# Shaping an antibody interface with yeast SYT1

A phenylalanine on a helix of SYT1, an Arf guanine nucleotide exchange factor from *Saccharomyces cerevisiae*, marks a site where hydrophobic side chains mingle with aspartates. The binder facing it is an antibody Fv.

Target: SRRSSSIVNALSSFVNLRSSSLSSSRQQHLQQQQQLQQKLDVSLEDLPPVPAPEFSDSCKDFLIKLAPYGKFIGIILTEKDDEFKKNCLNYLLTNCFEFKNDPLDIALRKLLMFLELPKETQQIDRLIMAFSFAYYKAQKSYSKKKGIECPWSNADQVYFIAFSLLMLHTDYFNPNNKSKMTKHDFVDLVHNDKYSGGNEIPMAVLTYFYENVTAK

Starting binder: VH: EVQLVQSGAEVKKPGASVKVSCKASGYTFKGYWIHWVRQAPGQGLEWIGGINPSMGTTKYRQKFQGRVTMTADTSTSTVYMELSSLRSEDTAVYYCARETRPTFEGTSPWGMDVWGQGTLVTVSS VL: DVQVTQSPSSLSASVGDRVTITCRSSQSLLYYHGYTYLSWYLHKPGKAPQLLIYEVSNRFSGVPDRFSGSGSGTDFTLTISSLQPEDFATYYCMQSPQLPYTFGQGTKVEIK

A model of the two together, with the target as the first chain:
Amino acid sequence: SRRSSSIVNALSSFVNLRSSSLSSSRQQHLQQQQQLQQKLDVSLEDLPPVPAPEFSDSCKDFLIKLAPYGKFIGIILTEKDDEFKKNCLNYLLTNCFEFKNDPLDIALRKLLMFLELPKETQQIDRLIMAFSFAYYKAQKSYSKKKGIECPWSNADQVYFIAFSLLMLHTDYFNPNNKSKMTKHDFVDLVHNDKYSGGNEIPMAVLTYFYENVTAK
Amino acid sequence: EVQLVQSGAEVKKPGASVKVSCKASGYTFKGYWIHWVRQAPGQGLEWIGGINPSMGTTKYRQKFQGRVTMTADTSTSTVYMELSSLRSEDTAVYYCARETRPTFEGTSPWGMDVWGQGTLVTVSS
Amino acid sequence: DVQVTQSPSSLSASVGDRVTITCRSSQSLLYYHGYTYLSWYLHKPGKAPQLLIYEVSNRFSGVPDRFSGSGSGTDFTLTISSLQPEDFATYYCMQSPQLPYTFGQGTKVEIK
Repeated sequence: SRRSSSIVNALSSFVNLRSSSLSSSRQQHLQQQQQLQQKLDVSLEDLPPVPAPEFSDSCKDFLIKLAPYGKFIGIILTEKDDEFKKNCLNYLLTNCFEFKNDPLDIALRKLLMFLELPKETQQIDRLIMAFSFAYYKAQKSYSKKKGIECPWSNADQVYFIAFSLLMLHTDYFNPNNKSKMTKHDFVDLVHNDKYSGGNEIPMAVLTYFYENVTAK
Repeated sequence: EVQLVQSGAEVKKPGASVKVSCKASGYTFKGYWIHWVRQAPGQGLEWIGGINPSMGTTKYRQKFQGRVTMTADTSTSTVYMELSSLRSEDTAVYYCARETRPTFEGTSPWGMDVWGQGTLVTVSS
Repeated sequence: DVQVTQSPSSLSASVGDRVTITCRSSQSLLYYHGYTYLSWYLHKPGKAPQLLIYEVSNRFSGVPDRFSGSGSGTDFTLTISSLQPEDFATYYCMQSPQLPYTFGQGTKVEIK
């Protein structure tokens, strides 16, 4: 109980978020909180009942209330198709994560270092779509600042590639899967997509993604 | 070219089981959900369930839960649908169909772009 | 489960006629990522169903220009601007934001 109380107090101080001038410090703090949650092997069911939002809560107010839940915040905010929780998730991903000019595979790794991936596929979809929107906006902002063209056509393209990377990771590292997706399979799967712009991604980039995801 | 080719017509008695195959070609099999849809005489189209061949994940319409089993053999790029405890109401043409793009959840706004030719299953005494 | 209802259940028309088929869902088909999850299929006896329209209004590859889709939210329409003899078929709308997929009951189009 001393370990649980101490860690909850550390997590509670985390969500007292500041403006962007401390973004690197927030990323480090998020990493530390996620590692503490993982180290303790706590499940969501072991924590106190999740508080309901109050009528006057801003997204920030509610996220502060969720701080003790650490890595489970993503699961909580995607539990239902709830507009307020969707707005809170968008706020979290835009203001508490710093994707900089990260390649998509690195940004996705950052996300999942701090937030546990939900088990229900509809919740995964909500999380990855919100991530993809936030990542796309960060990439557009970075590209504009640097005077270069954004490498992504839109957020849906980001979503499709992010989802393809998750599919690859799940397939490759599933111990029950005897026939793993090959590089050729992954490249073909992405390049056959005419609807979300997967066919626009150069083969060299997809090869890079495959190698990085299937490594460690 | 992308194709789904199904096994031939079946005649069964009530209480028996039927197993229909759906062989895919022309694309990366593991990445795409395969759905099964049937049409009974005089009726509309009815979704039965779907499978992700990469993970073996299945989703079944509730009314078929407990009677339907879907499996995939990635070495032959073939999906199977087995329906047990057959009733006369199960007489239908059974179609396999591919989700238009790979998805984790098995749904998309693009629908199902490639369909098998259909397999007539007749259940009679 | 999301329910979809088509109207009419059948119709007869002459070659050259404009045909309109409606589809109404029990809830909005506009989903979390901004797409509307509604598609239309053509089904002829002895043939597999064929995708005609996806995401409300986009014609699938090879579908003639006389076919168009429109609508939003819960109300959708398939229009055949000038009916041809080969358009004799049953038409289905399908919702797809979540499983189970559900189809409308179908609209049989008969040529006079």

Every structure and effect described here is computed by a predictive model rather than measured. Numbering runs sequentially along each chain, without an antibody scheme. Binder residues are labelled heavy or light, and each mutant is compared with the parent, the best design so far.

## 1. Heavy T103N and light Y32K

Heavy Thr103 in CDR-H3 grazes target Phe163, while light Tyr32 in CDR-L1 rests against target Lys86, Arg126 and Met129. Bearing both substitutions, the binder is predicted to bind far less strongly, and neither is kept. No reliable pose emerges. A lysine may be repelled by the basic target residues, but its effect cannot be separated from the asparagine's.

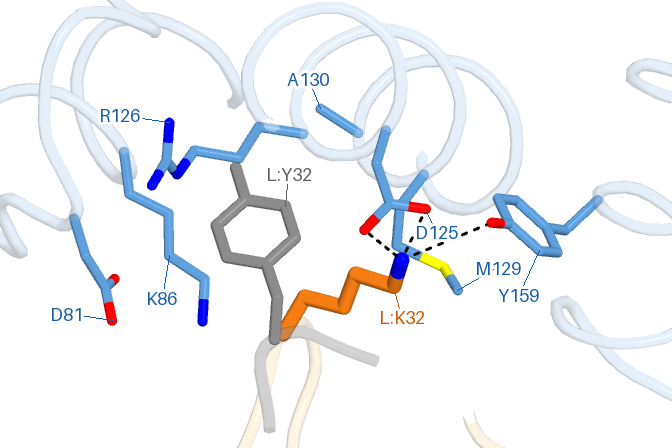
Light Y32K near target Lys86, Arg126 and Met129, with the old side chain gray, the new one orange and target residues blue. The close-ups each come from a single predicted structure, whose polar contacts are dashed; only those that persist from model to model count as bonds in the text.

## 2. Heavy F104L

Heavy Phe104 in CDR-H3 contacts target Ile124 and Phe163. On this prediction, F104L would make binding far weaker, so the parent stands. The mutant cannot be placed with confidence, which suggests that hydrophobicity alone does not replace the ring's size and shape.

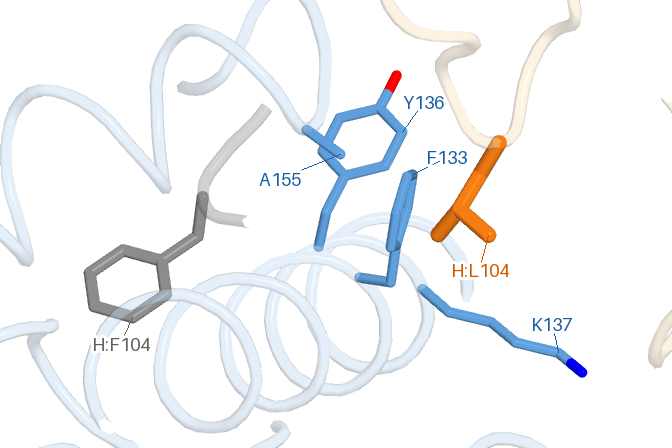
Heavy F104L, with the parent laid onto the mutant's pose, near target Phe133, Tyr136 and Lys137.

## 3. Heavy M55W

Heavy Met55 in CDR-H2 has no consistent partner on the target. Following M55W, predicted binding is enhanced, and this mutant becomes the parent. The tryptophan reaches target Ile7, Phe163 and Met167. Its broad, rigid ring probably covers hydrophobic surface that the flexible methionine leaves open.

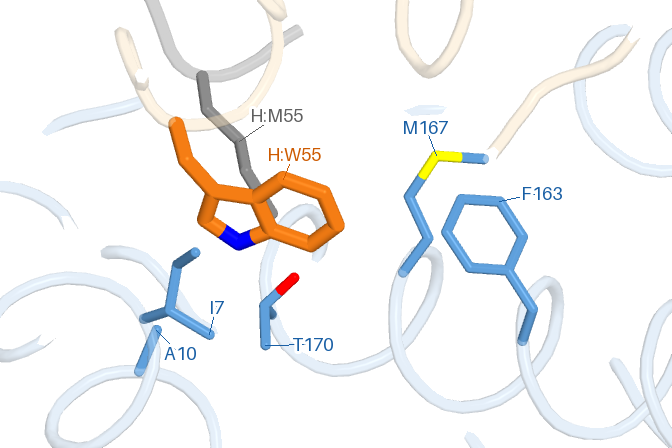
Heavy M55W beside target Ile7, Phe163 and Met167.

## 4. Light H33W

Light His33 in CDR-L1 touches target Met129. With H33W, predicted affinity is about level, and the parent is retained. Tryptophan keeps that contact and adds target Ala130, Phe133 and Ala155. The contacts do not explain why this wider coverage brings no gain.

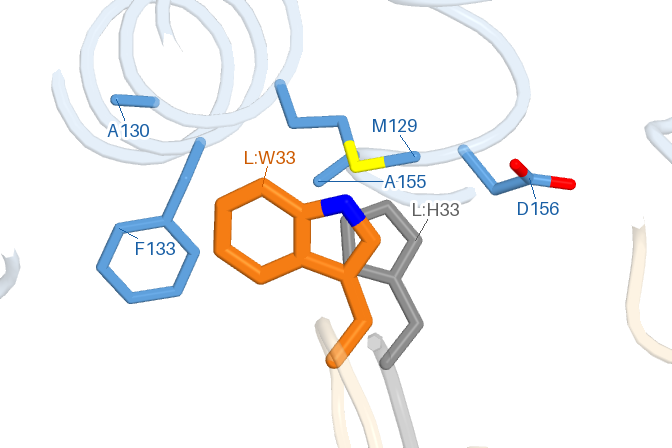
Light H33W among target Met129, Ala130, Phe133 and Ala155.

## 5. Heavy P102I, heavy T103M and light H33L

In CDR-H3, heavy Pro102 lies against target Phe160 and Phe163, and heavy Thr103 brushes target Tyr159 and Phe163. Light His33 meets target Met129. The triple mutant is predicted to perform far worse than the parent and is set aside. It has no dependable pose. Losing the proline may loosen the loop, although any of the substitutions could be responsible.

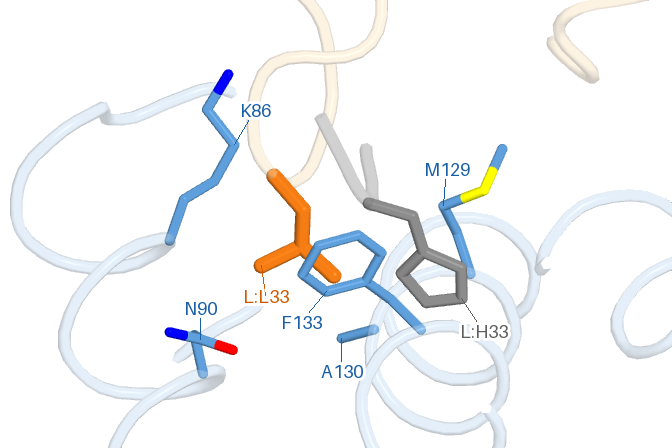
Light H33L, with the parent laid onto the mutant's pose, near target Lys86, Met129 and Phe133.

## 6. Light H33F

Light His33, still against target Met129, becomes phenylalanine. For this mutant, the modelled interface binds better, and H33F is carried forward. The ring contacts target Met129, Ala155, Asp156 and Tyr159, while the heavy Phe104 backbone gains a hydrogen bond to target Asp125. Less polar than histidine and smaller than tryptophan, phenylalanine may settle more readily toward target Tyr159.

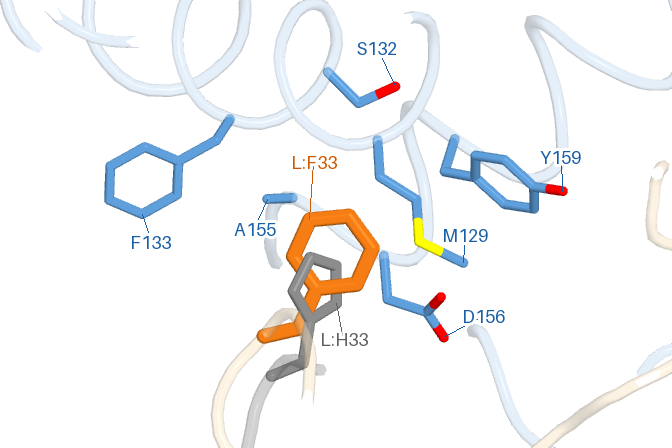
Light H33F among target Met129, Ala155, Asp156 and Tyr159.

## 7. Light Y32L

Light Tyr32 spans target Lys86, Arg126 and Met129. Bearing Y32L, the binder is expected to bind less strongly, so tyrosine stays. Of those partners, leucine keeps only the methionine, probably because it is too short to reach the basic side chains.

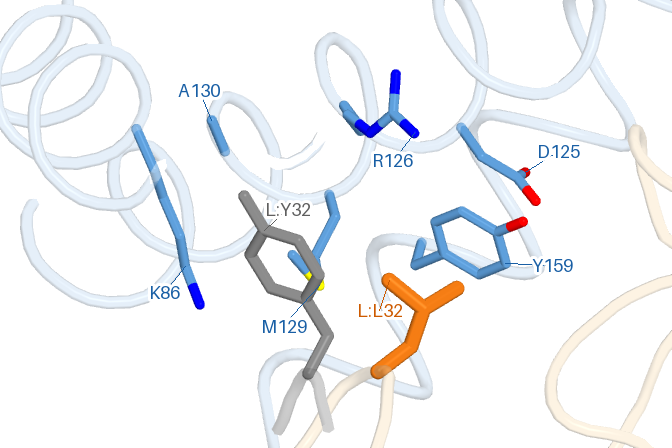
Light Y32L near target Lys86, Arg126 and Met129.

## 8. Heavy T28W

Heavy Thr28 in CDR-H1 hydrogen-bonds to target Asp188 and the backbone of target Asp185, and touches target Leu189. On this prediction, T28W would weaken binding, and it is dropped. Tryptophan spreads across target Met167, Asp171, Met181, Asp185 and Leu189 but forfeits the hydrogen bonds. Heavy Lys30 also loses its packing against target Asp171. The added bulk apparently cannot repay these losses.

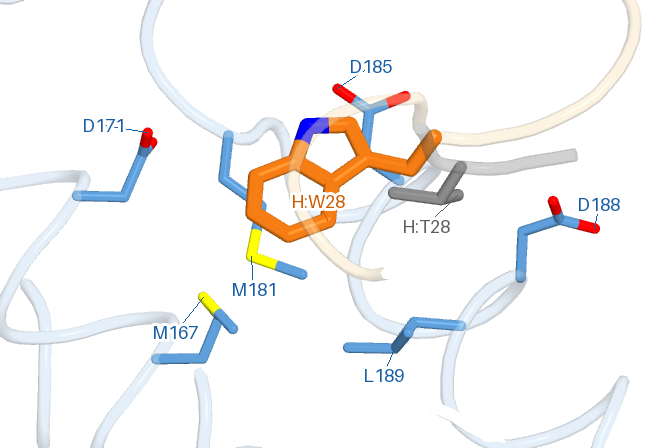
Heavy T28W near target Met181, Asp185, Asp188 and Leu189.

## 9. Heavy E105H

Heavy Glu105 in CDR-H3 hydrogen-bonds to target Thr121 and the backbone of target Gln122, and lies against target Asp125. Following E105H, computed binding improves, giving a new parent. Histidine preserves these interactions, packs against target Thr121 and bonds through its backbone to target Asp125. Removing a negative charge beside that aspartate is a likely benefit.

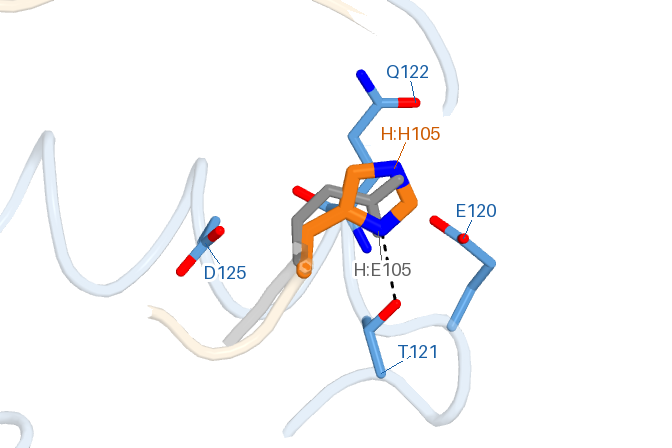
Heavy E105H beside target Thr121, Gln122 and Asp125.

## 10. Heavy W110V

Heavy Trp110 in CDR-H3 leans on Tyr195 in a target loop. Predicted affinity for W110V is essentially flat, and the parent is unchanged. Valine still touches that tyrosine, suggesting that a small nonpolar group can stand in for the large indole.

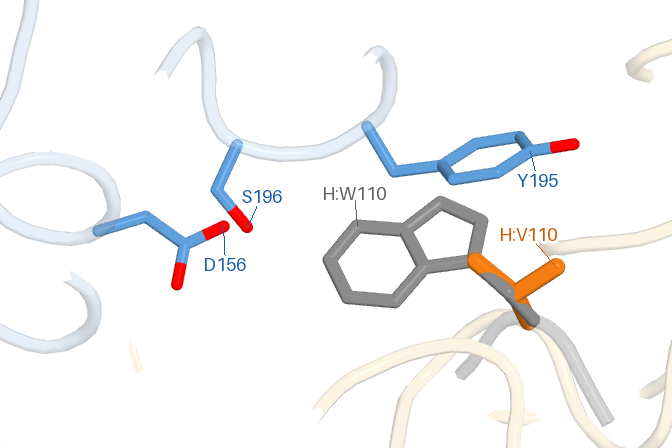
Heavy W110V near target Asp156, Tyr195 and Ser196.

## 11. Heavy W110N

The same heavy Trp110, against target Tyr195, now becomes asparagine. This form is predicted to perform worse than the parent and is not kept. The tyrosine contact persists, but a small polar amide is probably a poorer partner for the ring than tryptophan or valine.

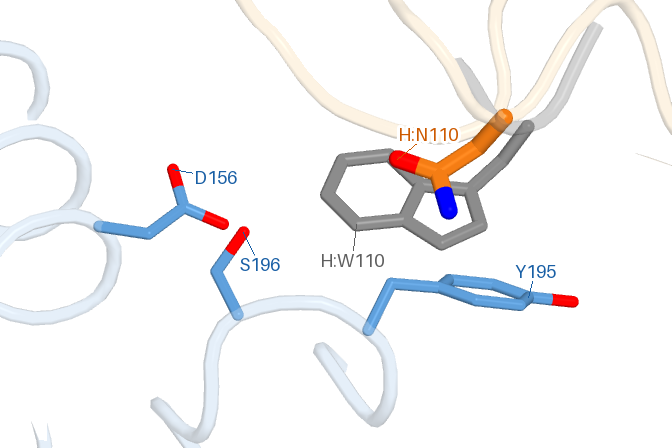
Heavy W110N near target Asp156, Tyr195 and Ser196.

## 12. Heavy W110Y

Tyrosine next replaces heavy Trp110 opposite target Tyr195. For the W110Y mutant, the modelled interface binds better, and it becomes the parent. The new residue maintains the contact and hydrogen-bonds to target Asp156. The likely advantage is a nonpolar ring combined with a hydroxyl that reaches the aspartate.

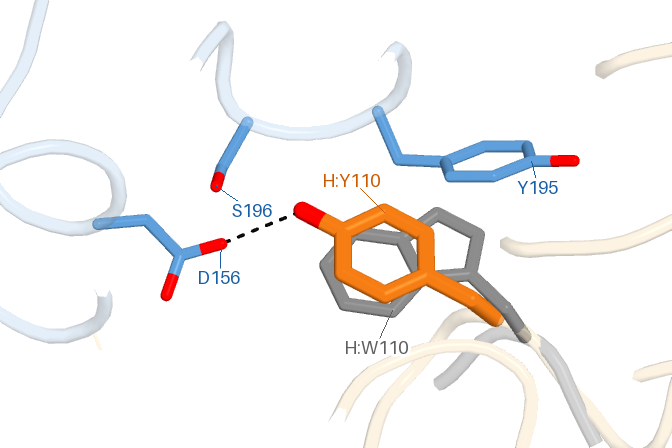
Heavy W110Y near target Asp156, Tyr195 and Ser196.

## 13. Heavy F104I

Heavy Phe104 now nestles among target Ile124, Asp125, Ile128, Tyr159, Phe163 and Leu166, its backbone hydrogen-bonded to the aspartate and tyrosine. Bearing F104I, the binder is predicted to bind less strongly, so phenylalanine remains. Isoleucine loses target Leu166 and the bond to target Asp125. Together with F104L, this suggests a pocket better filled by a long, flat ring than by a branched chain.

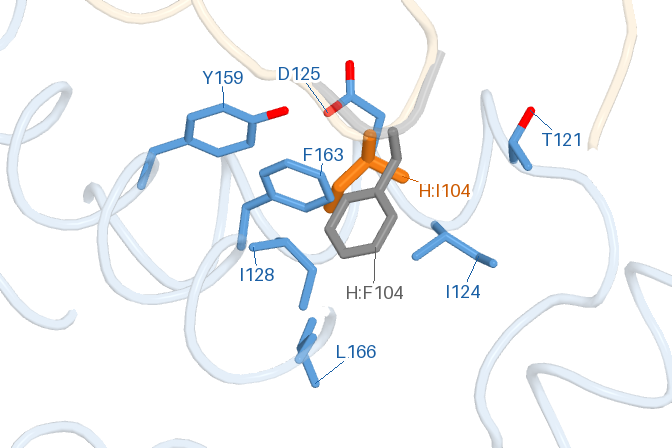
Heavy F104I among target Ile124, Ile128, Tyr159, Phe163 and Leu166.

## 14. Heavy K30Q and light F33R

Heavy Lys30 in CDR-H1 forms a salt bridge with target Asp171 and hydrogen-bonds to target Asn177 and the backbone of target Ser179. Light Phe33 contacts target Met129, Phe133, Ala155, Asp156 and Tyr159. On this prediction, the pair would make binding far weaker, and both are discarded.

Glutamine hydrogen-bonds to target Asp171 but loses the salt bridge and the link to target Asn177. Arginine gives up target Ala155, Asp156 and Tyr159. Lost charge pairing and lost ring packing may both contribute, in unknown proportion.

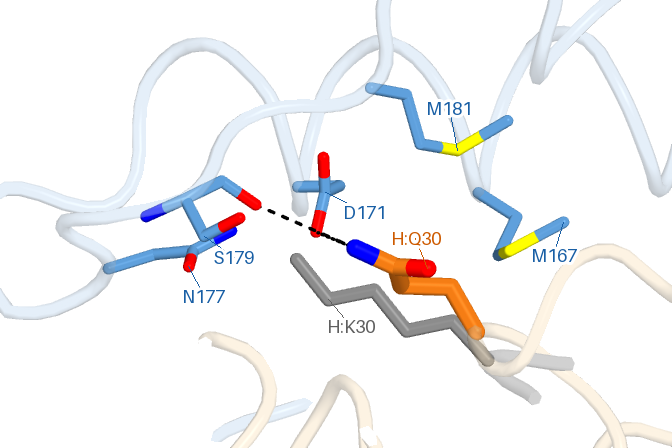
Heavy K30Q near target Asp171, Asn177, Ser179 and Met181.

## 15. Light Y32F

Y32F removes the hydroxyl from light Tyr32, which meets target Lys86, Arg126 and Met129. Following this substitution, predicted binding is reduced, and the parent stands. Phenylalanine keeps the arginine and methionine and adds target Asp125 but, like leucine, loses target Lys86. The hydroxyl plausibly supplies the reach and polarity needed there.

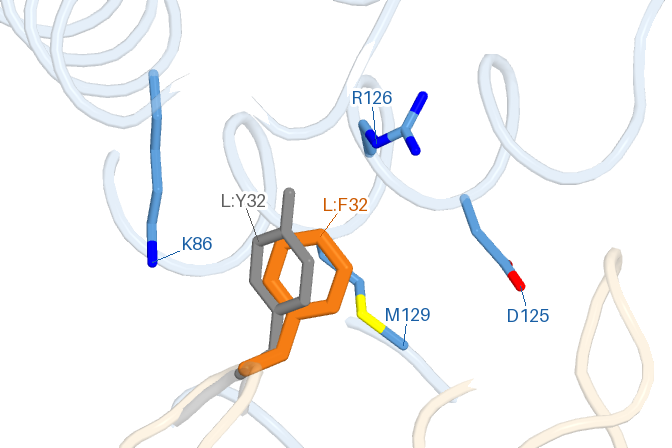
Light Y32F near target Lys86, Asp125, Arg126 and Met129.

## The resulting design

The best design carries heavy M55W, E105H and W110Y with light H33F, and is predicted to bind far better than the starting binder.

Final binder: VH: EVQLVQSGAEVKKPGASVKVSCKASGYTFKGYWIHWVRQAPGQGLEWIGGINPSWGTTKYRQKFQGRVTMTADTSTSTVYMELSSLRSEDTAVYYCARETRPTFHGTSPYGMDVWGQGTLVTVSS VL: DVQVTQSPSSLSASVGDRVTITCRSSQSLLYYFGYTYLSWYLHKPGKAPQLLIYEVSNRFSGVPDRFSGSGSGTDFTLTISSLQPEDFATYYCMQSPQLPYTFGQGTKVEIK

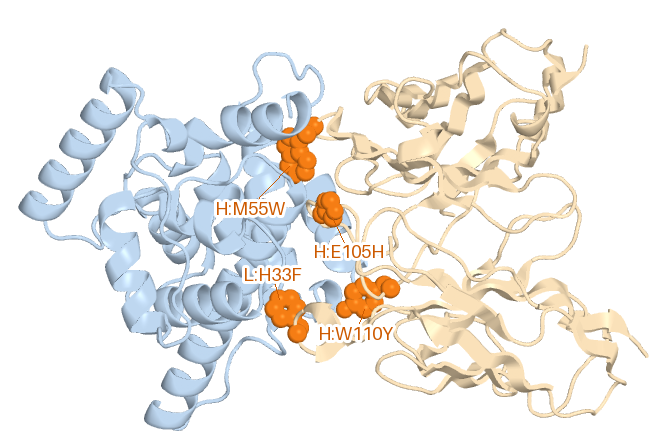
The final complex, with the target pale blue, the binder pale orange and side chains that differ from the start as orange spheres.

## What SYT1 wants from a binder

The predictions favor aromatic rings matched to the target's helical surface: heavy Phe104 among target Ile124, Phe163 and Leu166, heavy Trp55 over target Ile7 and Met167, and light Phe33 between target Met129 and Tyr159. Tyrosine is preferred where a ring also meets a charged residue, as heavy Tyr110 does with target Asp156 and light Tyr32 with target Lys86.

At the acidic patches, the predictions favor histidine over glutamate at heavy 105 and a small hydrogen-bonding threonine at heavy 28. Heavy Lys30, Pro102 and Thr103 are prudent to retain, though they are varied only in combinations.

The choices to avoid are branched aliphatic residues at heavy 104, tryptophan at heavy 28, asparagine at heavy 110 and loss of the tyrosine at light 32. Touching more of the target does not by itself improve predicted binding, because shape and polarity must also suit the local surface.